Changing a minibinder against Photosynthetic protein synthase I

The binder covers a patch of Photosynthetic protein synthase I, from Hyphomicrobiales, where a helix bearing aromatic and charged side chains lies beside several loops. The 69-residue minibinder meets this surface with its first two strands, its first helix and nearby loops. All structures and effects on binding described here come from computational prediction, not from experiments.

Target sequence: MVVAVGVAAMLIWPRTVQTGETLSDTDLRGKPFAVVLGFTRCPEVCPTTLWEMSEAFKSLGSHADRLRMLFISVDPTRDTPEFLARYLQSFDRHITGLTGTEAEIAAVAKEYRIYYQKVPTDDGDYTMTHTASIFLMDAEGQFTGTISYGESMTMRLQKLRRLIGATA

Starting binder sequence: MKKYLRVFIIYYKVDGKSKYSLLPNIVDEDGNLLFDLGKHYKLKNNDDKEALKKYDEIYEKLKKKYIEQ

Predicted starting complex, target first:
């Protein structure tokens, strides 16, 4: 079970790493948004998630501007603002990359009940393990549900259309 | 038809070593693929600064060749 009320208030990081601008409470309030935690050194799950959400935004058409998606890095040491900006440039424009301090990311993960951890690799480097779900927040910042990794585009669109008020 | 350049950064592991590859595509305004330029630009190391430098070099080269002409 996910309790998300306090987390919505904490999703407003001091700045948007992709553009260098800071997202304010005003920018997020009044518009529903999706949140995923990930990192750029993720070989499959993160690019697949970003690609599928890019396709979802395309399918929403004129309603796509009713929704914002936040990609929050759990690997701020390596996901610099510059790297994150280039990484996200090839995905849909409604996806905004955010980073923060390790403490801020830990607080967000705790609110979403997301497990993540550095895992050492044999080459002296590390990878991250983390939950791959997309969290859906209404215009008041309240948690309304999730999109699971691998969920069909049909179900994904049904959830997103309900979230943004674009159901018939 | 307006064309846009997208350069994807692909992270992968080969024999336990991390590497970056750059994959350029030409897309339309809706993001549909117009041309796969067919060439992966494989980087020899996993240094993020070198990857950014190479990204900017490739982006400007391909933008000039396929978008600005």
């Amino acid at each position: 079970m996910v309790v998300a009320v306090g987390v919505a208030a904490m999703l407003i990081w001091p700045r948007t790493v992709q553009t260098g601008e800071t997202l304010s409470d005003t920018d997020l309030r009044g518009k529903p948004f999706a949140v995923v935690l990930g990192f750029t050194r993720c070989p499959e799950v993160c690019p697949t998630t970003l690609w599928e959400m890019s396709e979802a935004f395309k399918s929403l058409g004129s309603h796509a501007d009713r929704l914002r998606m936040l990609f929050i890095s759990v690997d701020p040491t390596r996901d610099t603002p510059e790297f994150l900006a280039r990484y996200l440039q090839s995905f849909d424009r409604h996806i905004t990359g955010l980073t923060g301090t390790e403490a801020e990311i830990a607080a967000v993960a705790k609110e979403y009940r997301i497990y993540y951890q550095k895992v050492p690799t044999d080459d002296g480097d590390y990878t991250m393990t983390h939950t791959a779900s997309i969290f859906l927040m209404d215009a008041e910042g309240q948690f309304t549900g999730t999109i699971s990794y691998g969920e069909s585009m049909t179900m994904r669109l049904q959830k997103l259309r309900r979230l943004i008020g674009a159901t018939a | 038809m307006k064309k846009y350049l997208r350069v994807f950064i692909i992270y992968y592991k080969v024999d336990g070593k991390s590497k970056y590859s750059l994959l350029p595509n030409i897309v339309d305004e809706d993001g549909n693929l117009l041309f796969d330029l067919g060439k992966h630009y494989k980087l020899k190391n996993n240094d993020d600064k070198e990857a950014l430098k190479k990204y900017d070099e490739i982006y400007e080269k391909l933008k000039k060749k396929y978008i600005e002409q």

Problem: The first candidate carries I9E in the binder's first strand and Y55V in its first helix. How does it compare with the start?

Solution: Predicted binding is reduced, and the starting design stays. Binder Ile9 normally rests against target Phe83, Arg86 and Tyr87, while binder Tyr55 lies against target Arg86 and hydrogen-bonds to Gln89. The candidate cannot be placed reliably. A charge among aromatic rings or the shorter reach of valine could be responsible.

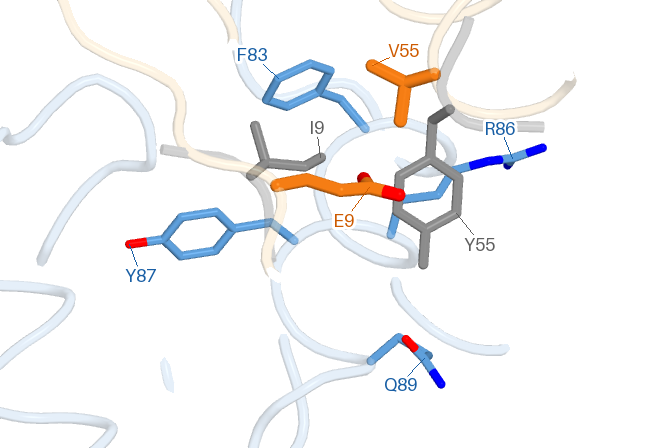
I9E and Y55V overlaid on the earlier pose near target Phe83, Arg86, Tyr87 and Gln89, with old side chains gray, new ones orange and target residues blue. Each close-up shows one of several predicted models, with close polar atoms joined by dashes; the description keeps to bonds found in a majority of the models.

Problem: What follows from Y11F and Y12S, both in the first strand?

Solution: The pair is predicted to be helpful and is carried forward. Binder Tyr11 touched target Arg41 and Pro43, and Phe11 keeps the Arg41 contact. Position 12 has no lasting contact either way. Elsewhere, binder Tyr20 gains a hydrogen bond to target Thr40 and contact with Arg41, and binder Ala51 meets target Phe83. Neither change can be credited alone.

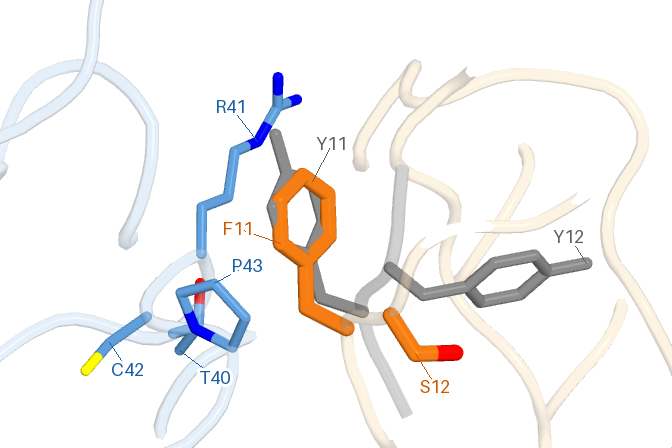
Y11F and Y12S with target Thr40, Arg41, Cys42 and Pro43.

Problem: How does L52M, in the first helix, affect the best design so far?

Solution: Predicted binding is improved, so Met52 is kept. Like leucine, it lies against target Glu82, Phe83 and Arg86, where its flexible chain may fit more comfortably. Binder Asn46 now leans on target Arg41, while binder Tyr20 gives up its newly gained contacts.

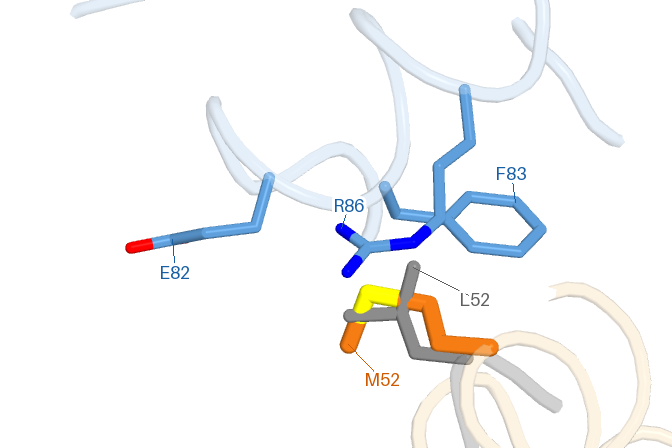
L52M with target Glu82, Phe83 and Arg86.

Problem: A candidate combines K13E in the first strand with Y20L in the second. What is expected?

Solution: This combination is predicted to be harmful and is dropped. Binder Tyr20 hydrogen-bonded to target Arg41 and lay against Phe83, whereas leucine only grazes Phe83. Binder Glu13 loses lysine's faint contact with target Thr121 and Asp123. Both the missing ring and an acid near Asp123 are plausible causes.

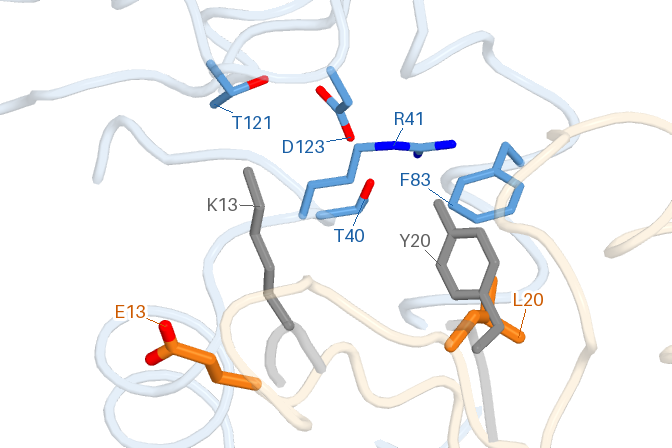
Y20L and K13E with target Arg41, Phe83, Thr121 and Asp123.

Problem: What does the first-strand change F11Q do?

Solution: Predicted binding is greatly reduced, and Phe11 stays. In the best design so far, its ring lies against target Arg41 and Pro43. With glutamine, no dependable arrangement emerges, perhaps because a polar amide cannot replace that broad, flat surface.

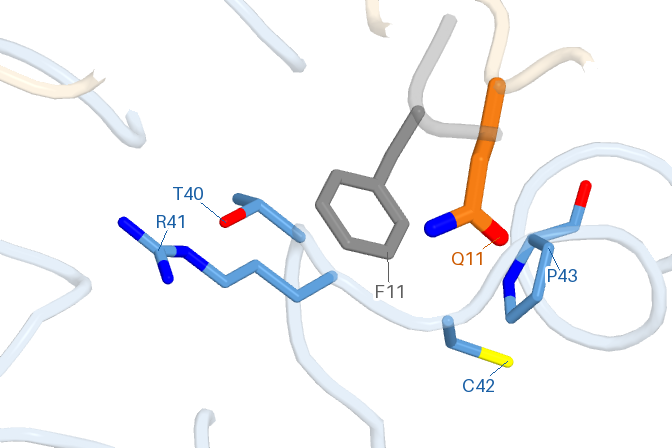
F11Q overlaid on the earlier pose near target Arg41 and Pro43.

Problem: How does G31W, in a binder loop, fare?

Solution: It is predicted to be very harmful and is discarded. Binder Gly31 only brushes target Lys58, and the candidate's placement is uncertain, so contacts explain little. The loop may need glycine's backbone freedom or lack room for tryptophan.

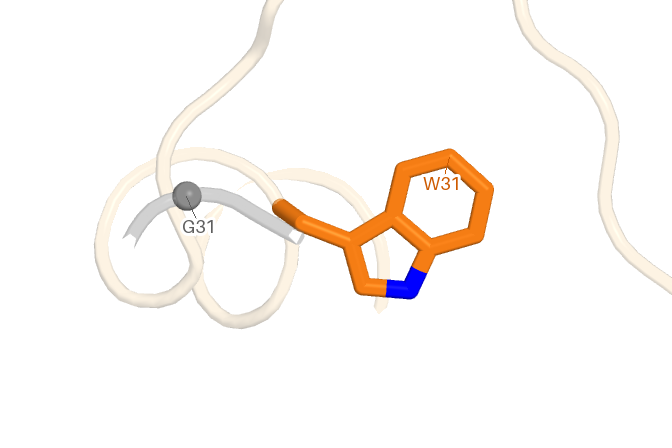
G31W overlaid on the earlier pose, with no target residue near enough to draw.

Problem: What happens when F8I accompanies F11Q in the first strand?

Solution: Predicted binding is sharply reduced, and neither change is kept. Binder Phe8 had rested on target Ser90 and Phe91, and binder Phe11 on target Arg41 and Pro43. The candidate has no trustworthy docked position. Since F11Q alone does similar damage, the effect of F8I remains unknown.

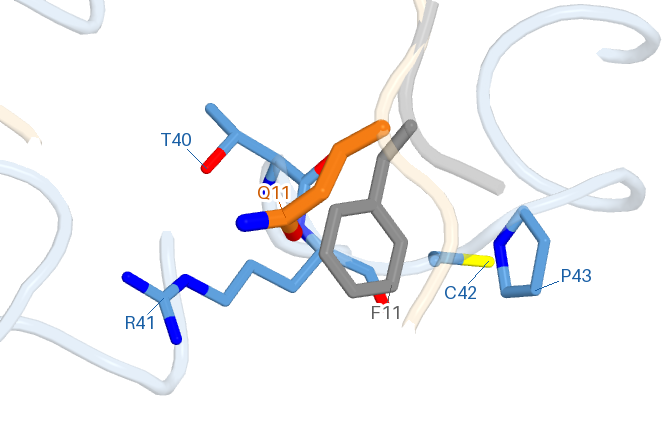
F11Q overlaid on the earlier pose near target Thr40, Arg41, Cys42 and Pro43.

Problem: A candidate pairs D30E in a loop with M52E in the first helix. How does it compare?

Solution: The pair is predicted to be strongly harmful and is set aside. Binder Asp30 only skims target Lys58, but binder Met52 sits against target Glu82, Phe83 and Arg86. Glutamate there might be repelled by Glu82 and cover Phe83 poorly, although no reliable complex is available to show it.

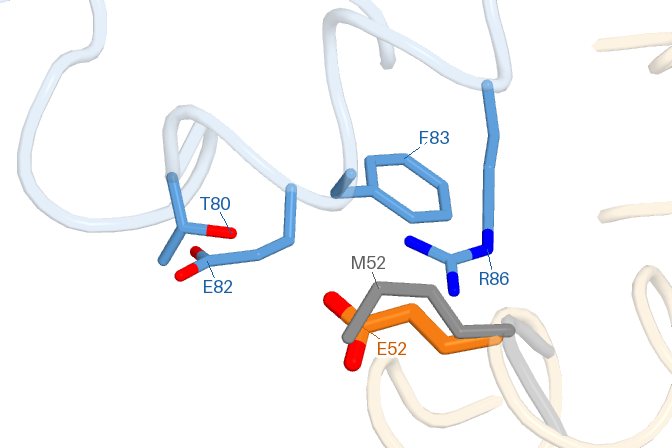
M52E overlaid on the earlier pose near target Glu82, Phe83 and Arg86.

Problem: What comes of F11Y with S12L in the first strand?

Solution: Predicted binding is reduced, so Phe11 and Ser12 remain. Binder Tyr11 keeps the ring contacts with target Arg41 and Pro43, and position 12 still has no steady partner. Binder Tyr20 regains contacts with target Thr40 and Arg41, while binder Asn46 stops leaning on Arg41. These exchanges do not clearly explain the result.

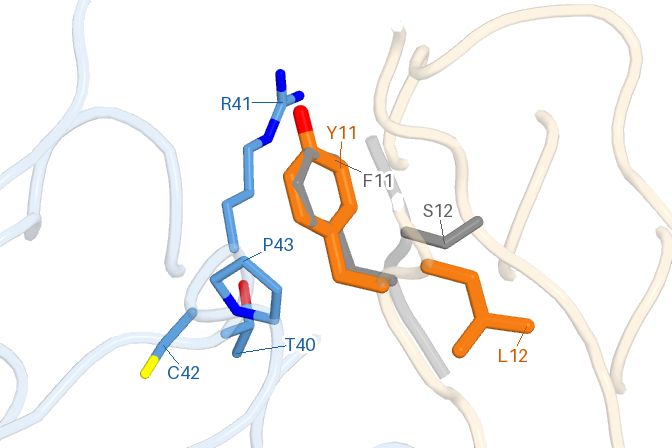
F11Y and S12L with target Thr40, Arg41, Cys42 and Pro43.

Problem: How does F11L fare by itself?

Solution: Leucine is predicted to be very harmful and is not adopted. Where phenylalanine lay against target Arg41 and Pro43, there is now no convincing fit. Hydrophobicity alone seems insufficient, which suggests that the ring's shape matters.

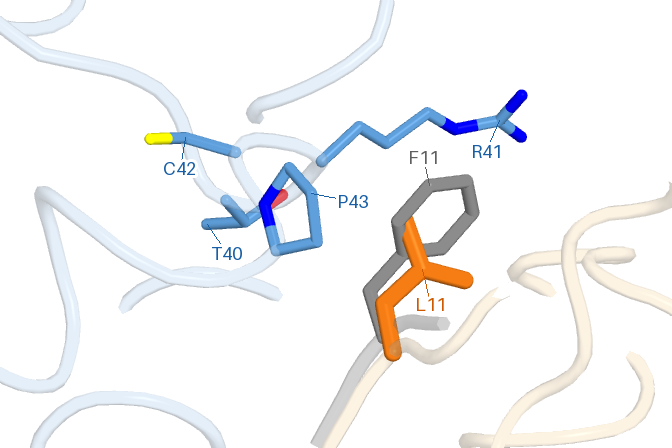
F11L with target Arg41, Cys42 and Pro43.

Problem: What is the effect of Y20F in the second strand together with N46D in a loop?

Solution: Predicted binding is greatly improved, and both changes are carried forward. Binder Phe20 trades tyrosine's hydrogen bond to target Arg41 for close packing against it, and still touches Phe83. Binder Asp46 keeps the backbone hydrogen bond to Arg41 and adds a salt bridge, while binder Asp48 loses its own bridge to that arginine. The new arrangement may hold Arg41 well enough to outweigh the like charge of nearby target Asp125, but the two changes' shares cannot be separated.

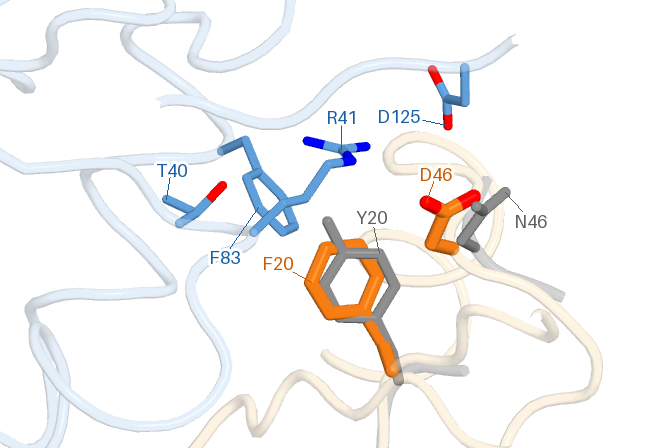
Y20F and N46D with target Arg41, Phe83 and Asp125.

Problem: What does F11Y alone do to the best design so far?

Solution: Predicted binding is essentially unchanged, and Phe11 is retained. Either ring lies against target Arg41, Cys42 and Pro43, so the hydroxyl appears harmless here. This hints that position 12 mattered in the earlier pairs, though the surrounding design has since changed.

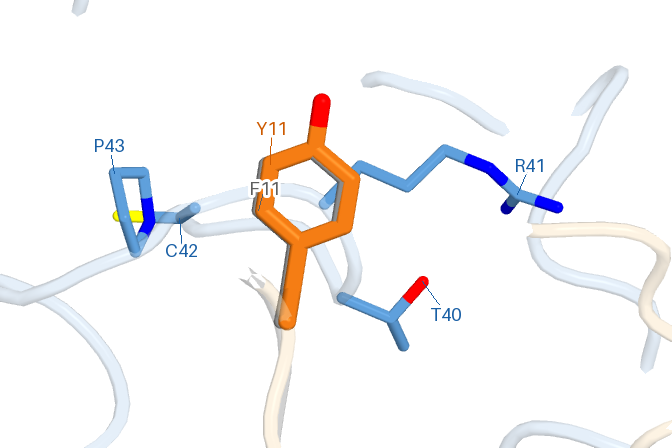
F11Y with target Arg41, Cys42 and Pro43.

Problem: How does D48S, in the first helix, turn out?

Solution: It is predicted to be helpful and joins the design. Binder Asp48 touched target Phe83 but no longer bridged to Arg41. Serine keeps the Phe83 contact and hydrogen-bonds to target Arg41 and the backbone of Arg78. Binder Ala51 also settles against Phe83, while binder Leu5 loses a backbone hydrogen bond to target Gln89. With binder Asp46 supplying the charge, a small neutral hydroxyl probably suits this spot better.

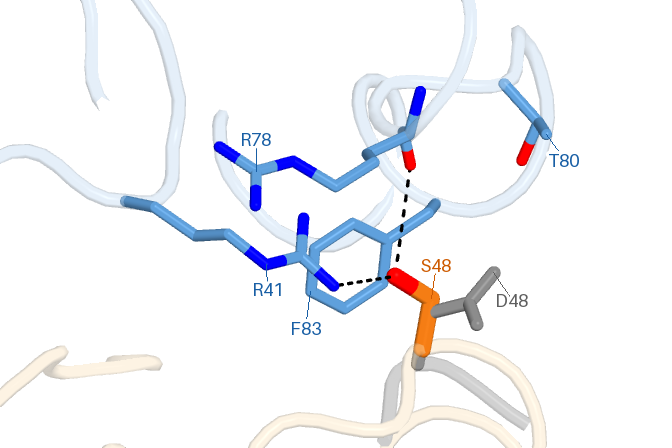
D48S with target Arg41, Arg78 and Phe83.

Problem: What does the loop change G31W do in this updated design?

Solution: Predicted binding is again greatly reduced, and Gly31 stays. Glycine still only grazes target Lys58, and tryptophan leaves the docking unresolved. The repeat suggests a constraint from the loop's own shape.

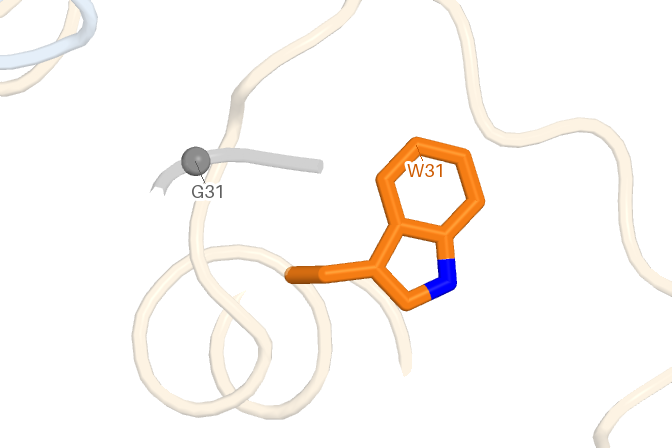
G31W overlaid on the earlier pose, with no target residue within drawing range.

Problem: A candidate has I9M in the first strand and Y55L in the first helix. What follows?

Solution: Together they are predicted to be very harmful, and both are dropped. Binder Met9 keeps target Phe83 but loses isoleucine's contacts with Arg86 and Tyr87. Binder Leu55 touches target Arg86 but lacks tyrosine's hydrogen bond to Gln89. The binder shifts, and its Ala51 leaves Phe83. Branching at position 9, the phenol at 55, or both may keep it seated.

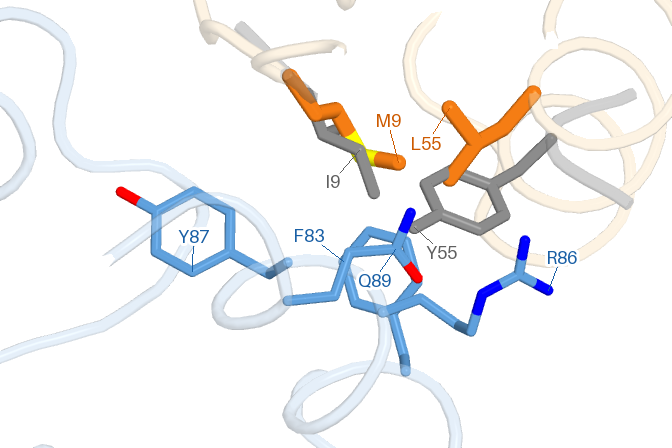
I9M and Y55L with target Phe83, Arg86, Tyr87 and Gln89.

Problem: What about F11H in the first strand with Y55W in the first helix?

Solution: Predicted binding is much reduced, so the best design so far stands. No reliable placement shows what becomes of binder Phe11's contacts with target Arg41, Cys42 and Pro43, or binder Tyr55's with target Arg86 and Gln89. Histidine may be too polar, or tryptophan too bulky.

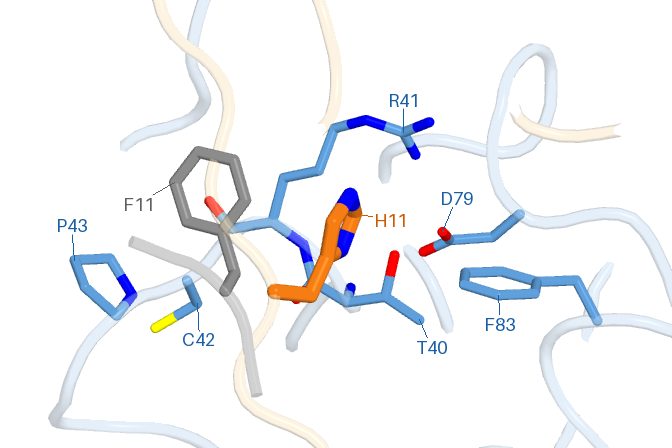
F11H overlaid on the earlier pose near target Arg41, Cys42, Pro43 and Phe83.

Problem: How does F11Y fare alongside the helix change M52F?

Solution: The pair is predicted to be highly harmful and is not kept. The candidate's position on the target is uncertain. Because F11Y alone appeared harmless earlier, suspicion falls on binder Phe52, whose rigid ring may not fit where methionine met target Glu82, Phe83 and Arg86.

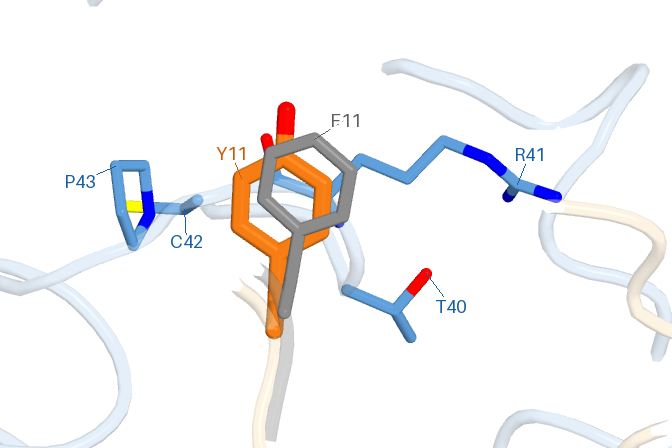
F11Y overlaid on the earlier pose near target Arg41, Cys42 and Pro43.

Problem: What results from K13R in the first strand and A51Q in the first helix?

Solution: Predicted binding is severely reduced, and neither change is adopted. Binder Lys13 had formed a salt bridge with target Asp123, and binder Ala51 had sat against target Phe83. The candidate yields no dependable complex. Arginine preserves the charge, so crowding by glutamine seems the likelier cause, though it is not tested alone.

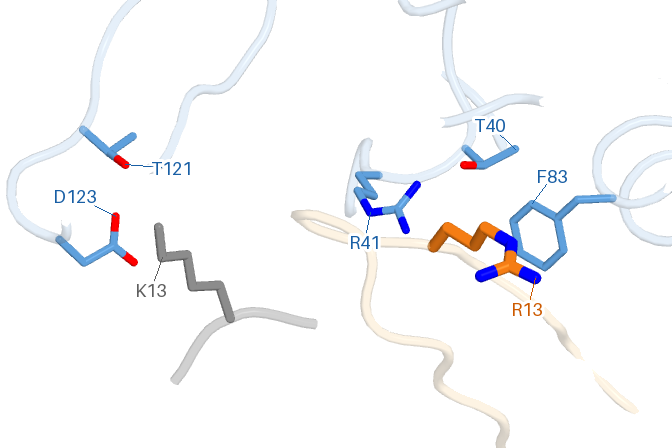
K13R overlaid on the earlier pose, with target Arg41, Phe83, Thr121 and Asp123.

The best design overall carries Y11F, Y12S, Y20F, N46D, D48S and L52M. Its predicted binding is greatly improved over the start, and its interface is modelled with confidence.

Final binder sequence: MKKYLRVFIIFSKVDGKSKFSLLPNIVDEDGNLLFDLGKHYKLKNDDSKEAMKKYDEIYEKLKKKYIEQ

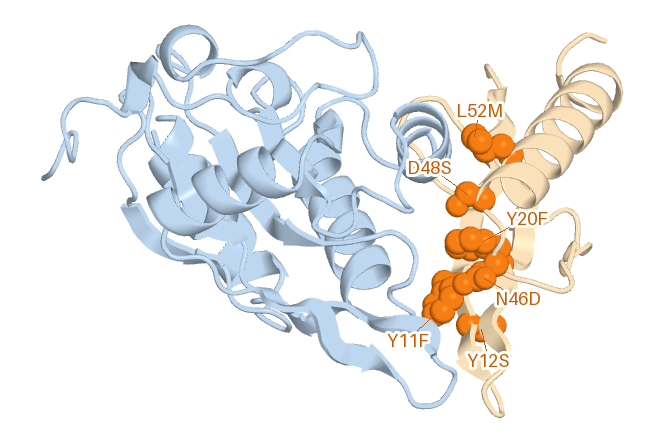
The final complex, with the target pale blue, the binder pale orange and side chains that differ from the start as orange spheres.

The predictions favor a binder that surrounds target Arg41 and Phe83. Around Arg41, they favor phenylalanine or tyrosine at binder position 11, Phe20 together with Asp46, and a small hydrogen-bonding serine at 48. Along the target helix, they favor binder Ile9, a small Ala51, a flexible Met52 and Tyr55, although the evidence for positions 9, 51 and 55 comes only from paired changes. Binder Arg6, Val7 and Phe8 line target Ser90, binder Asn32 hydrogen-bonds to target Lys58, and binder Lys13 and Asp56 form salt bridges with target Asp123 and Arg86, respectively.

The predictions disfavor glutamine or leucine at binder position 11 and tryptophan in place of Gly31. Less certainly, they also disfavor acids at 9 or 52, loss of the ring at 20, and bulkier side chains at 51 or 52, where the binder meets target Phe83.